Client: My target is an ABC transporter substrate-binding protein from Vibrio: MRFSLLLSVLMLAFPSFADDSSSSKIIKISAGDWPPFIGKDLDAFGSVGKKITEVFALQGYTVEFEFYPWTRAYVKAQEGEFDATAVWMFDESRTEHFYYSDPVAKEEFVFFYNKETPFSWSSLEDLTGKELGGGIGYSYGEPLNKLIDSKQVSMSRVKEPSQNILRLKHQRIDLYPEERQIGMYNLSQQPKEVQDSITYHPKPFLSNDSFLLFSKQSPDGKALLDIFNQGLKQWNASQVTD

My starting design is a 71-residue minibinder: METIEDLLYPRFRSFGDGKFEEALDDFHMKNDVETVSLEPVRSFLEDLAEKTDYGKIFREILELAEEFFAQ

Predicted structure:
Amino acid sequence: MRFSLLLSVLMLAFPSFADDSSSSKIIKISAGDWPPFIGKDLDAFGSVGKKITEVFALQGYTVEFEFYPWTRAYVKAQEGEFDATAVWMFDESRTEHFYYSDPVAKEEFVFFYNKETPFSWSSLEDLTGKELGGGIGYSYGEPLNKLIDSKQVSMSRVKEPSQNILRLKHQRIDLYPEERQIGMYNLSQQPKEVQDSITYHPKPFLSNDSFLLFSKQSPDGKALLDIFNQGLKQWNASQVTD
Amino acid sequence: METIEDLLYPRFRSFGDGKFEEALDDFHMKNDVETVSLEPVRSFLEDLAEKTDYGKIFREILELAEEFFAQ
């Protein structure tokens, strides 16, 4: 008789510690690994993972990420197992199954170069006479692809694009076209000597937006989209610097 | 690489503007990345190489796919 009353009181304290509002305001998001933007093993699930989490937190929501191969993450969200999937470029066919957020991430492709051979450019024709290092099976946008295909710009390709970092270090190539944040992330995995030798020109030659996709099969998908976009507007206002 | 997706996805994404995203989405809806064999992948990439202005790039991807499945 005496012992059961103490257990009841302890059980009642448990729910308030667990934050009852967080259990009723949870969004499930499927994703793949794409460092440094988003990934299972990244701090705060990456720069975009952190942004999505902070945006929803402004609206009182907790984000639960689960990571899969990209196509599996997509299909699970399309079927409504997840409320959303992060992050994807625009594709018209995807609008059949998803609502698109306002843009969440931007890829900016730049030219990495060795500091010992300073580089400046304003148009792609300025690349004439340069040796570029690329990846096998990669596109670099139609304007640059045309210059490479016509041999006005030379490119040699390797299986993994990040291998071009050491090719720059050893001056085997002049320029490495890569997305700025991906290039910097992969550079950070190199010895300090290599990191100190390489930089990028700040002018991008290609840009892509990516979005958070809300499932039309989630009962709450449209409402969660509106909540996210509201939070994103607040988040952007909090980041304003002149 | 754990699946063929690790090879295909970043390369298809590199085209930008959703240029071949629908084709890749359709392929993956019919062909599970965990279990697909070389021949569906080959047919898909050969069709893109033949029908588009990016034949050189798609044949490069096909060569990598052949190496992946030969392991």

Where does it sit?

Consultant: Binder helix 1 lies against the target's Trp34, Trp70 and the loop from Ile136 to Ser139. Helix 4 covers that loop too, while helix 2 faces the target's Thr71, Asp91 and Arg94. All structures and binding changes here are computed, not measured.

Client: How does a variant with E22Q and E34Y compare with the start? Binder Glu22 touches the target's Asp91 and Ser93, and binder Glu34, in a loop, forms a salt bridge with target Arg72.

Consultant: It is predicted to bind far more weakly, with no reliable placement on the target. Losing the salt bridge may matter, but the two swaps cannot be judged separately here.

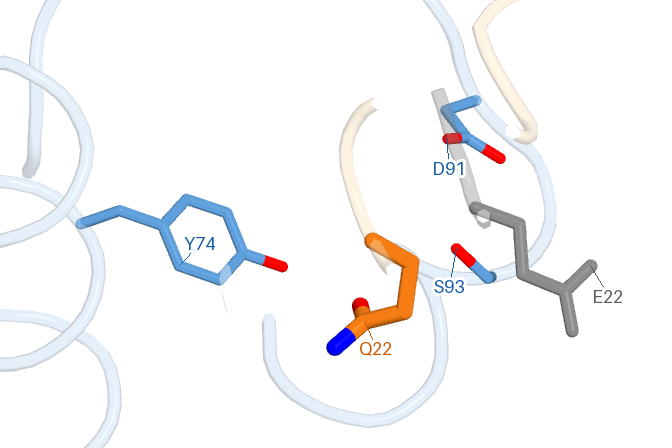
E22Q, with the old side chain in gray, the new one in orange, and target Tyr74, Asp91 and Ser93 in blue. Only one of the repeated predictions is pictured each time, with dashes for its possible hydrogen bonds; the discussion ignores those that don't recur across predictions.

Client: Does Y9K weaken or strengthen the grip? Binder Tyr9, in helix 1, rests against target Trp70.

Consultant: It greatly weakens the predicted grip, leaving no dependable complex. A flexible, charged lysine is probably a poor substitute for an aromatic ring against tryptophan.

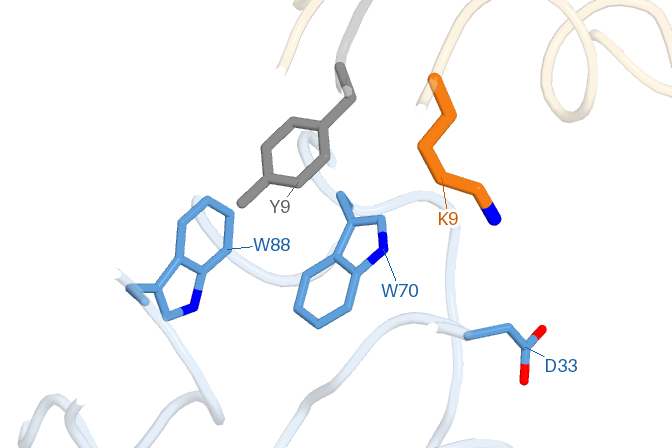
Y9K beside target Asp33, Trp70 and Trp88.

Client: Should I worry about R11E? Arg11 in binder helix 1 hydrogen-bonds to the target backbone at Ile136 and Lys159 and lies against Gly137 and Tyr138.

Consultant: Yes, binding is predicted to worsen sharply, and no clear pose emerges. Arginine can donate hydrogen bonds to backbone carbonyls and glutamate cannot, which likely explains the loss.

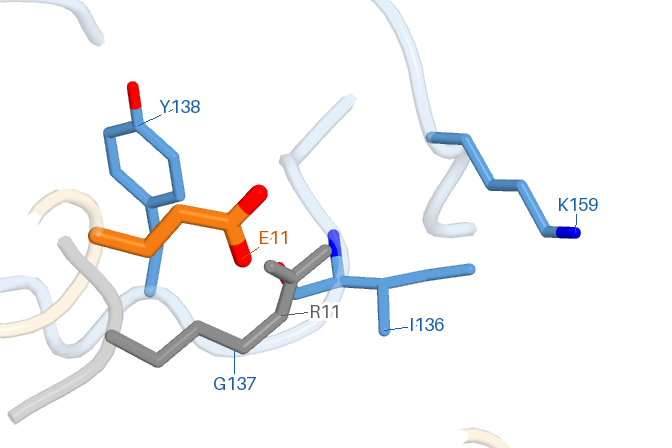
R11E with target Ile136, Gly137, Tyr138 and Lys159.

Client: How does Y9E with R11N compare? These replace the same ring on target Trp70 and the same arginine on the target loop.

Consultant: Modelled binding is far weaker than the start's, with no trustworthy pose. Glutamate offers no ring and asparagine lacks arginine's reach, so either could be responsible.

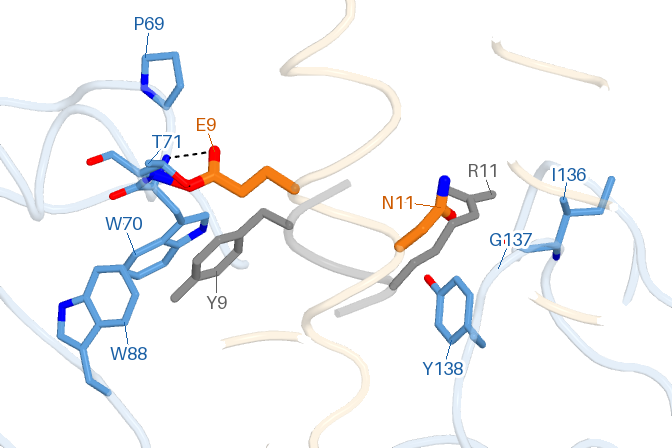
Y9E and R11N near target Trp70, Trp88, Ile136 and Tyr138.

Client: What do P10I and F15I do to the grip? In binder helix 1, Pro10 touches target Tyr138 and Phe15 touches target Ser139.

Consultant: They strengthen it in the prediction, making this variant the current lead. Both isoleucines keep those partners. Elsewhere, binder Gly18 gains a backbone hydrogen bond with target Phe90 and binder Glu21 reaches target Trp88 and Met89, though binder Glu5 and Glu22 give up some contacts. Removing proline may steady the helix, but the credit belongs to the pair.

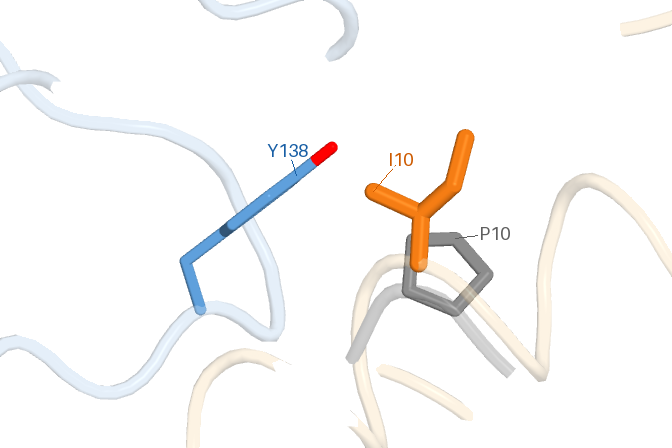
P10I beside target Tyr138.

Client: Is R13I with E22W a risk? Binder Arg13, in helix 1, touches target Trp34 and Met89 and hydrogen-bonds to Ser210. Binder Glu22 now bonds to target Tyr74 and Arg94.

Consultant: Yes, predicted binding falls far below the current lead's, and the binder has no settled position. Neither new side chain can reproduce the old charged group, a plausible cause.

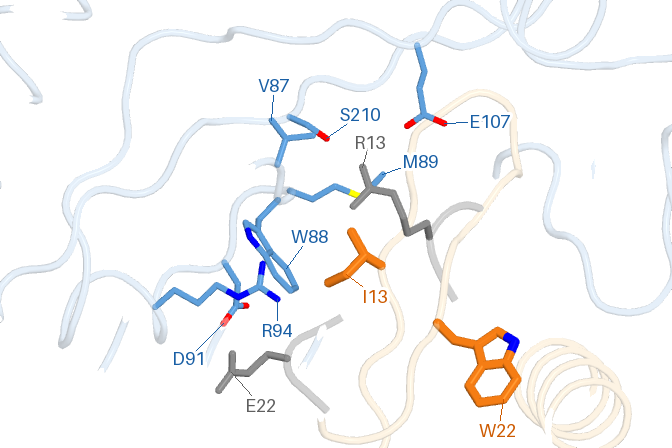
R13I and E22W laid onto the earlier design's pose, near target Met89, Arg94, Glu107 and Ser210.

Client: Describe the variant with I61L and L64A. In binder helix 4, Ile61 sits on target Gly137, and Leu64 on target Ile136 and Lys159.

Consultant: It is expected to bind much more weakly than the current lead, and its pose is uncertain. Alanine removes hydrophobic bulk and leucine branches differently from isoleucine, so either could spoil the fit over the loop.

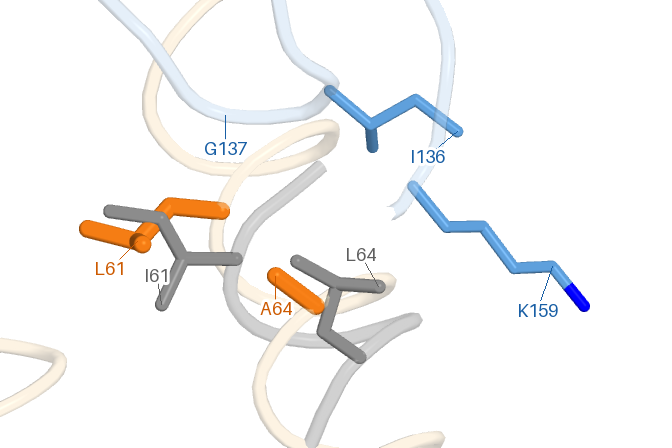
I61L and L64A with target Ile136, Gly137 and Lys159.

Client: Does L64P alone, replacing that same leucine, loosen or tighten the grip?

Consultant: It loosens the modelled grip severely, with no credible pose. Proline probably disturbs helix 4 as well as giving up leucine's packing.

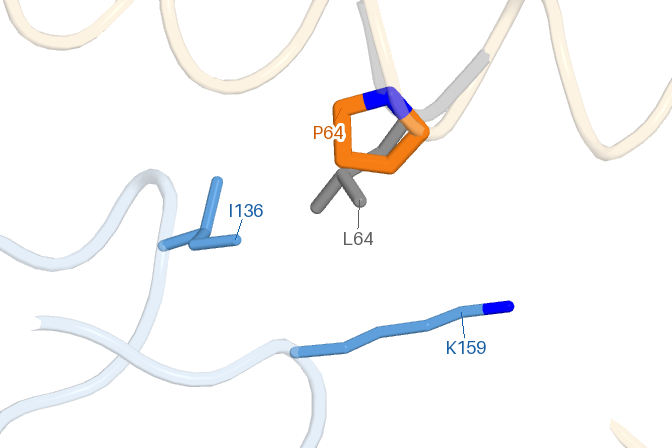
L64P laid onto the earlier design's pose, beside target Ile136 and Lys159.

Client: Should E5D with D17E concern me? Binder Glu5, in helix 1, touches target Pro69 and Trp70 and bonds to the backbone of Trp70 and Thr71. Binder Asp17, in a loop, lies near the like charge of target Asp91.

Consultant: Yes, binding is predicted to be far worse. Yet Asp5 keeps those contacts and adds a bond to target Thr71, while Glu17 only grazes target Met89 and Asn208. Other contacts come and go, with binder Arg11 and Gly18 losing backbone bonds, but they do not clearly explain so large a drop.

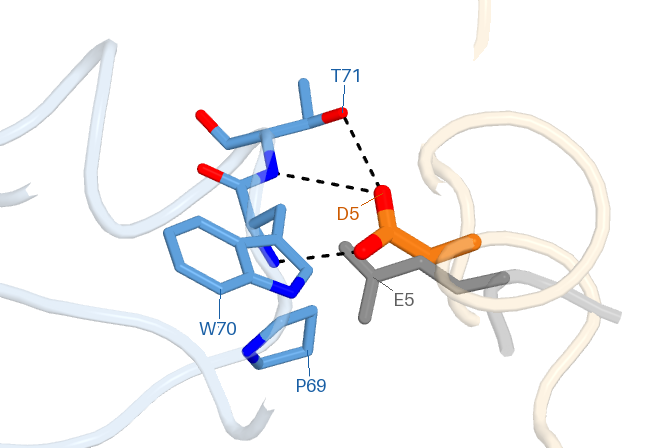
E5D with target Pro69, Trp70 and Thr71.

Client: How does D25L compare? Asp25 in binder helix 2 touches target Thr71 and Trp88, hydrogen-bonds to that threonine and forms a salt bridge with target Arg94.

Consultant: It is predicted to bind more tightly and becomes the current lead. Leu25 nestles against target Thr71, Tyr74 and Trp88, and binder Glu5 regains its bond to Thr71. This aromatic patch apparently suits a hydrophobic side chain better than a charge, even at the cost of a salt bridge.

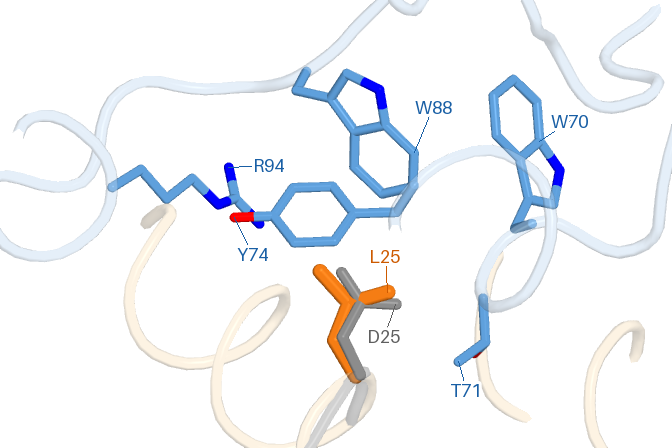
D25L among target Thr71, Tyr74, Trp88 and Arg94.

Client: Do G18N and E22K weaken or strengthen the hold? In binder helix 2, Gly18 skims the target around Phe90, and Glu22 pairs with target Arg94 near Asp91.

Consultant: They weaken the predicted hold greatly. Asn18 touches target Phe90 and Asp91 and bonds to the Phe90 backbone, while Lys22 hardly engages. Lysine forfeits the salt bridge and asparagine may crowd a close approach, though their shares are unknown.

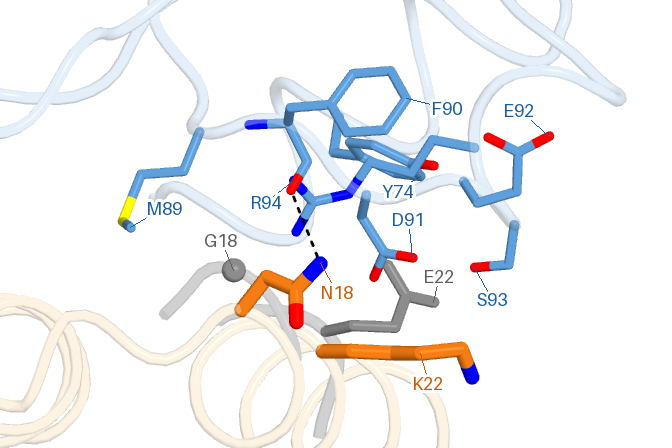
G18N and E22K near target Phe90, Asp91, Ser93 and Arg94.

Client: Should I be wary of R13V with Y54R? Binder Arg13 now has a salt bridge to target Glu107, besides contacting Trp34, Met89 and Ser210. Binder Tyr54, in a loop, brushes target Ser139 and Asn145.

Consultant: Yes, computed binding is much worse. Val13 still touches target Trp34 and Met89 but loses both polar links. Arg54 pairs with target Glu142, while binder Asp32 loses its bridge to target Arg72. The new charge pair seemingly cannot offset the losses.

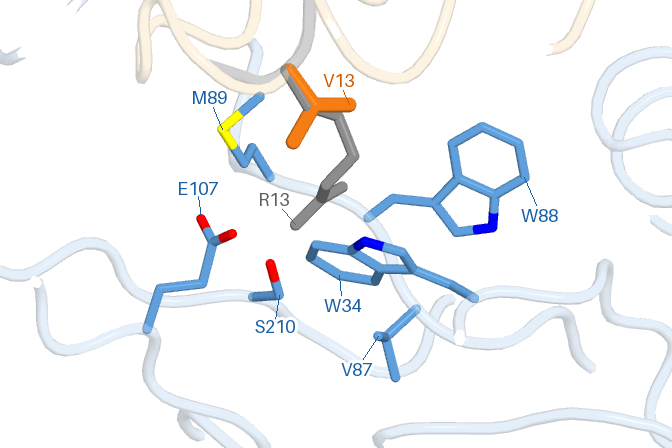
R13V with target Trp34, Met89, Glu107 and Ser210.

Client: How does Y9F with E22Q bind? Binder Tyr9 now lies against target Trp70 and Trp88, and binder Glu22 still pairs with target Arg94 close to Asp91.

Consultant: More tightly, by prediction, so this becomes the current lead. Phe9 keeps both tryptophans, and Gln22 hydrogen-bonds to target Tyr74 and Arg94. The ring seems sufficient without its hydroxyl, and a neutral amide may avoid repulsion from Asp91, though neither swap is isolated. E22Q is tolerated here, which casts suspicion on E34Y in the first variant, although the background differs.

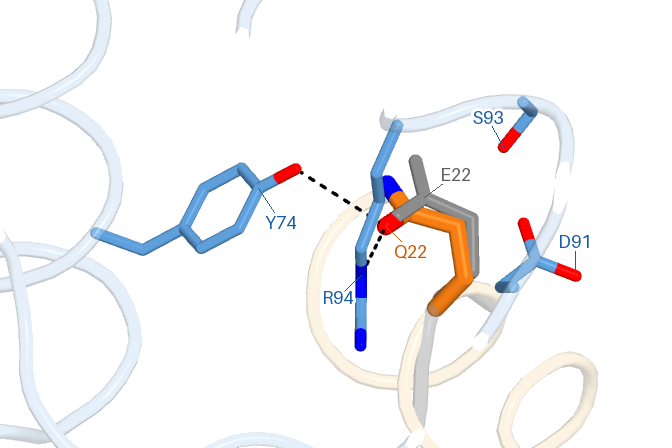
E22Q among target Tyr74, Asp91, Ser93 and Arg94.

Client: Which way do E5N and E21F move the grip? Binder Glu5 holds the target from Pro69 to Thr71. Binder Glu21, in helix 2, touches target Trp88, bonds to the Met89 backbone and pairs with Arg94.

Consultant: The modelled grip is far weaker. Asn5 makes no lasting contact, and Phe21 keeps only target Trp88. Both glutamates' polar links disappear, which probably accounts for it.

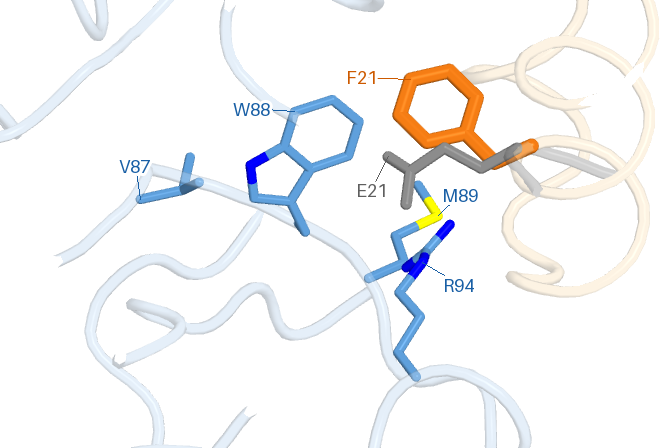
E21F near target Val87, Trp88, Met89 and Arg94.

Client: Is D17M anything to worry about? Binder Asp17 now only brushes target Met89.

Consultant: Yes, binding is predicted to worsen, though less than with the earlier losses. Met17 reaches target Ser139 and binder Ile15 gains contacts, but binder Arg13 loses target Glu107 and Ser210, and binder Gly18 loses target Phe90. The new contact may pull the binder away from more useful ones.

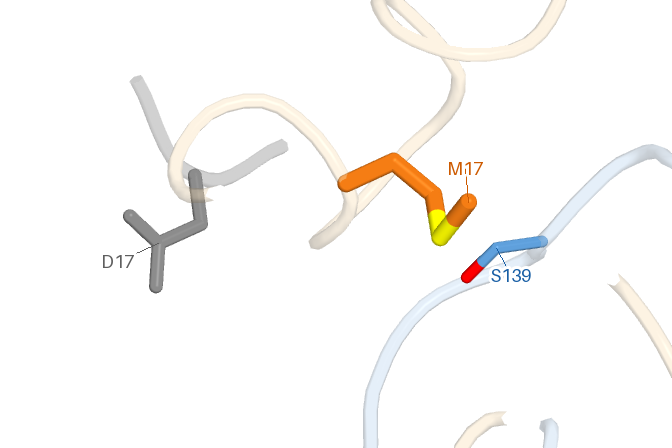
D17M beside target Ser139, with the old binder laid onto the new pose.

Client: Describe R11E with G18Y. Binder Arg11 still bonds to the target backbone at Ile136 and Lys159, and binder Gly18 to that of Phe90.

Consultant: It is expected to bind far more weakly than the current lead, with no convincing pose. R11E alone does similar predicted harm to the start, so this says little about the tyrosine.

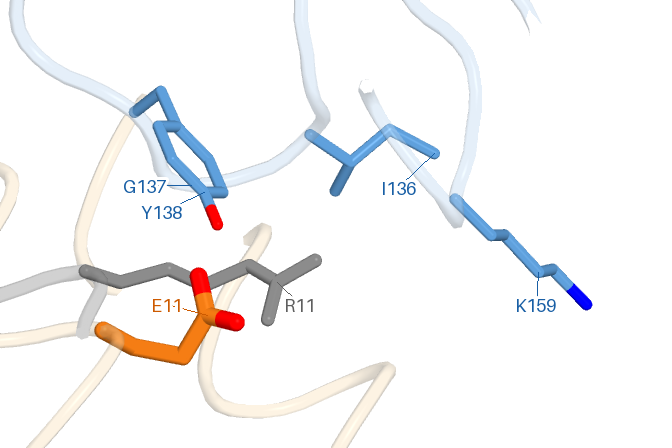
R11E beside target Ile136, Gly137, Tyr138 and Lys159.

Client: Does K19R weaken or strengthen the grip? Lys19 in binder helix 2 has only glancing contact with target Phe90 and Asp91.

Consultant: Neither, the predicted grip is essentially unchanged, and the current lead stays. Arg19 is just as peripheral, though binder Ile15 regains contact with target Ser139. Keeping the charge at the rim probably changes little.

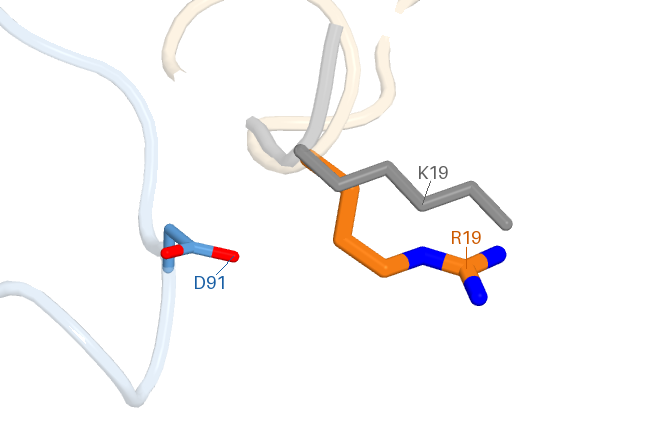
K19R near target Asp91.

Client: Which design ranks highest overall?

Consultant: The one carrying Y9F, P10I, F15I, E22Q and D25L, which is predicted to bind far better than the start: METIEDLLFIRFRSIGDGKFEQALLDFHMKNDVETVSLEPVRSFLEDLAEKTDYGKIFREILELAEEFFAQ

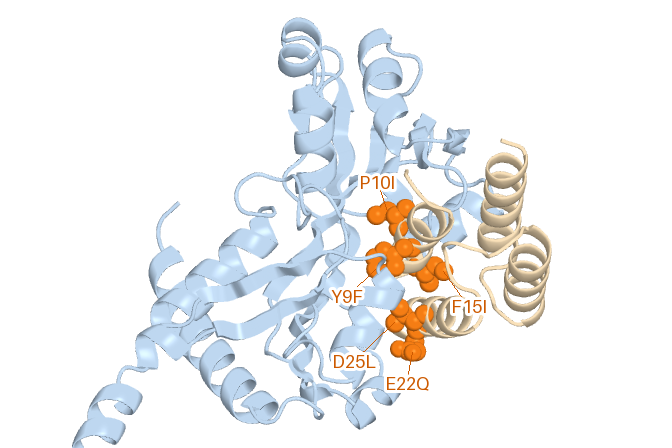
The whole final complex, with the target pale blue, the binder pale orange and side chains that differ from the start as orange spheres.

Client: What does this target want from a binder?

Consultant: In helix 1, the predictions favor Glu5 bonding to the target backbone at Trp70 and Thr71, an aromatic ring at position 9 against target Trp70 and Trp88, and Ile10 against target Trp34 and Tyr138. They also favor long, charged arginines at 11 and 13, one reaching the target backbone and the other target Glu107 and Ser210.

In helix 2, they favor a small Gly18 beside target Phe90, an acidic Glu21 and neutral Gln22 sharing target Arg94, and a hydrophobic Leu25 against target Tyr74 and Trp88. In helix 4, hydrophobic Ile57, Ile61 and Leu64 cover the target loop around Gly137.

They argue against a charge at binder position 9, shorter side chains at 11 or 13, proline at 64, and giving up established polar links for new contacts at the rim. Many of these preferences rest on paired swaps, so the clearest evidence is for positions 9, 11 and 25.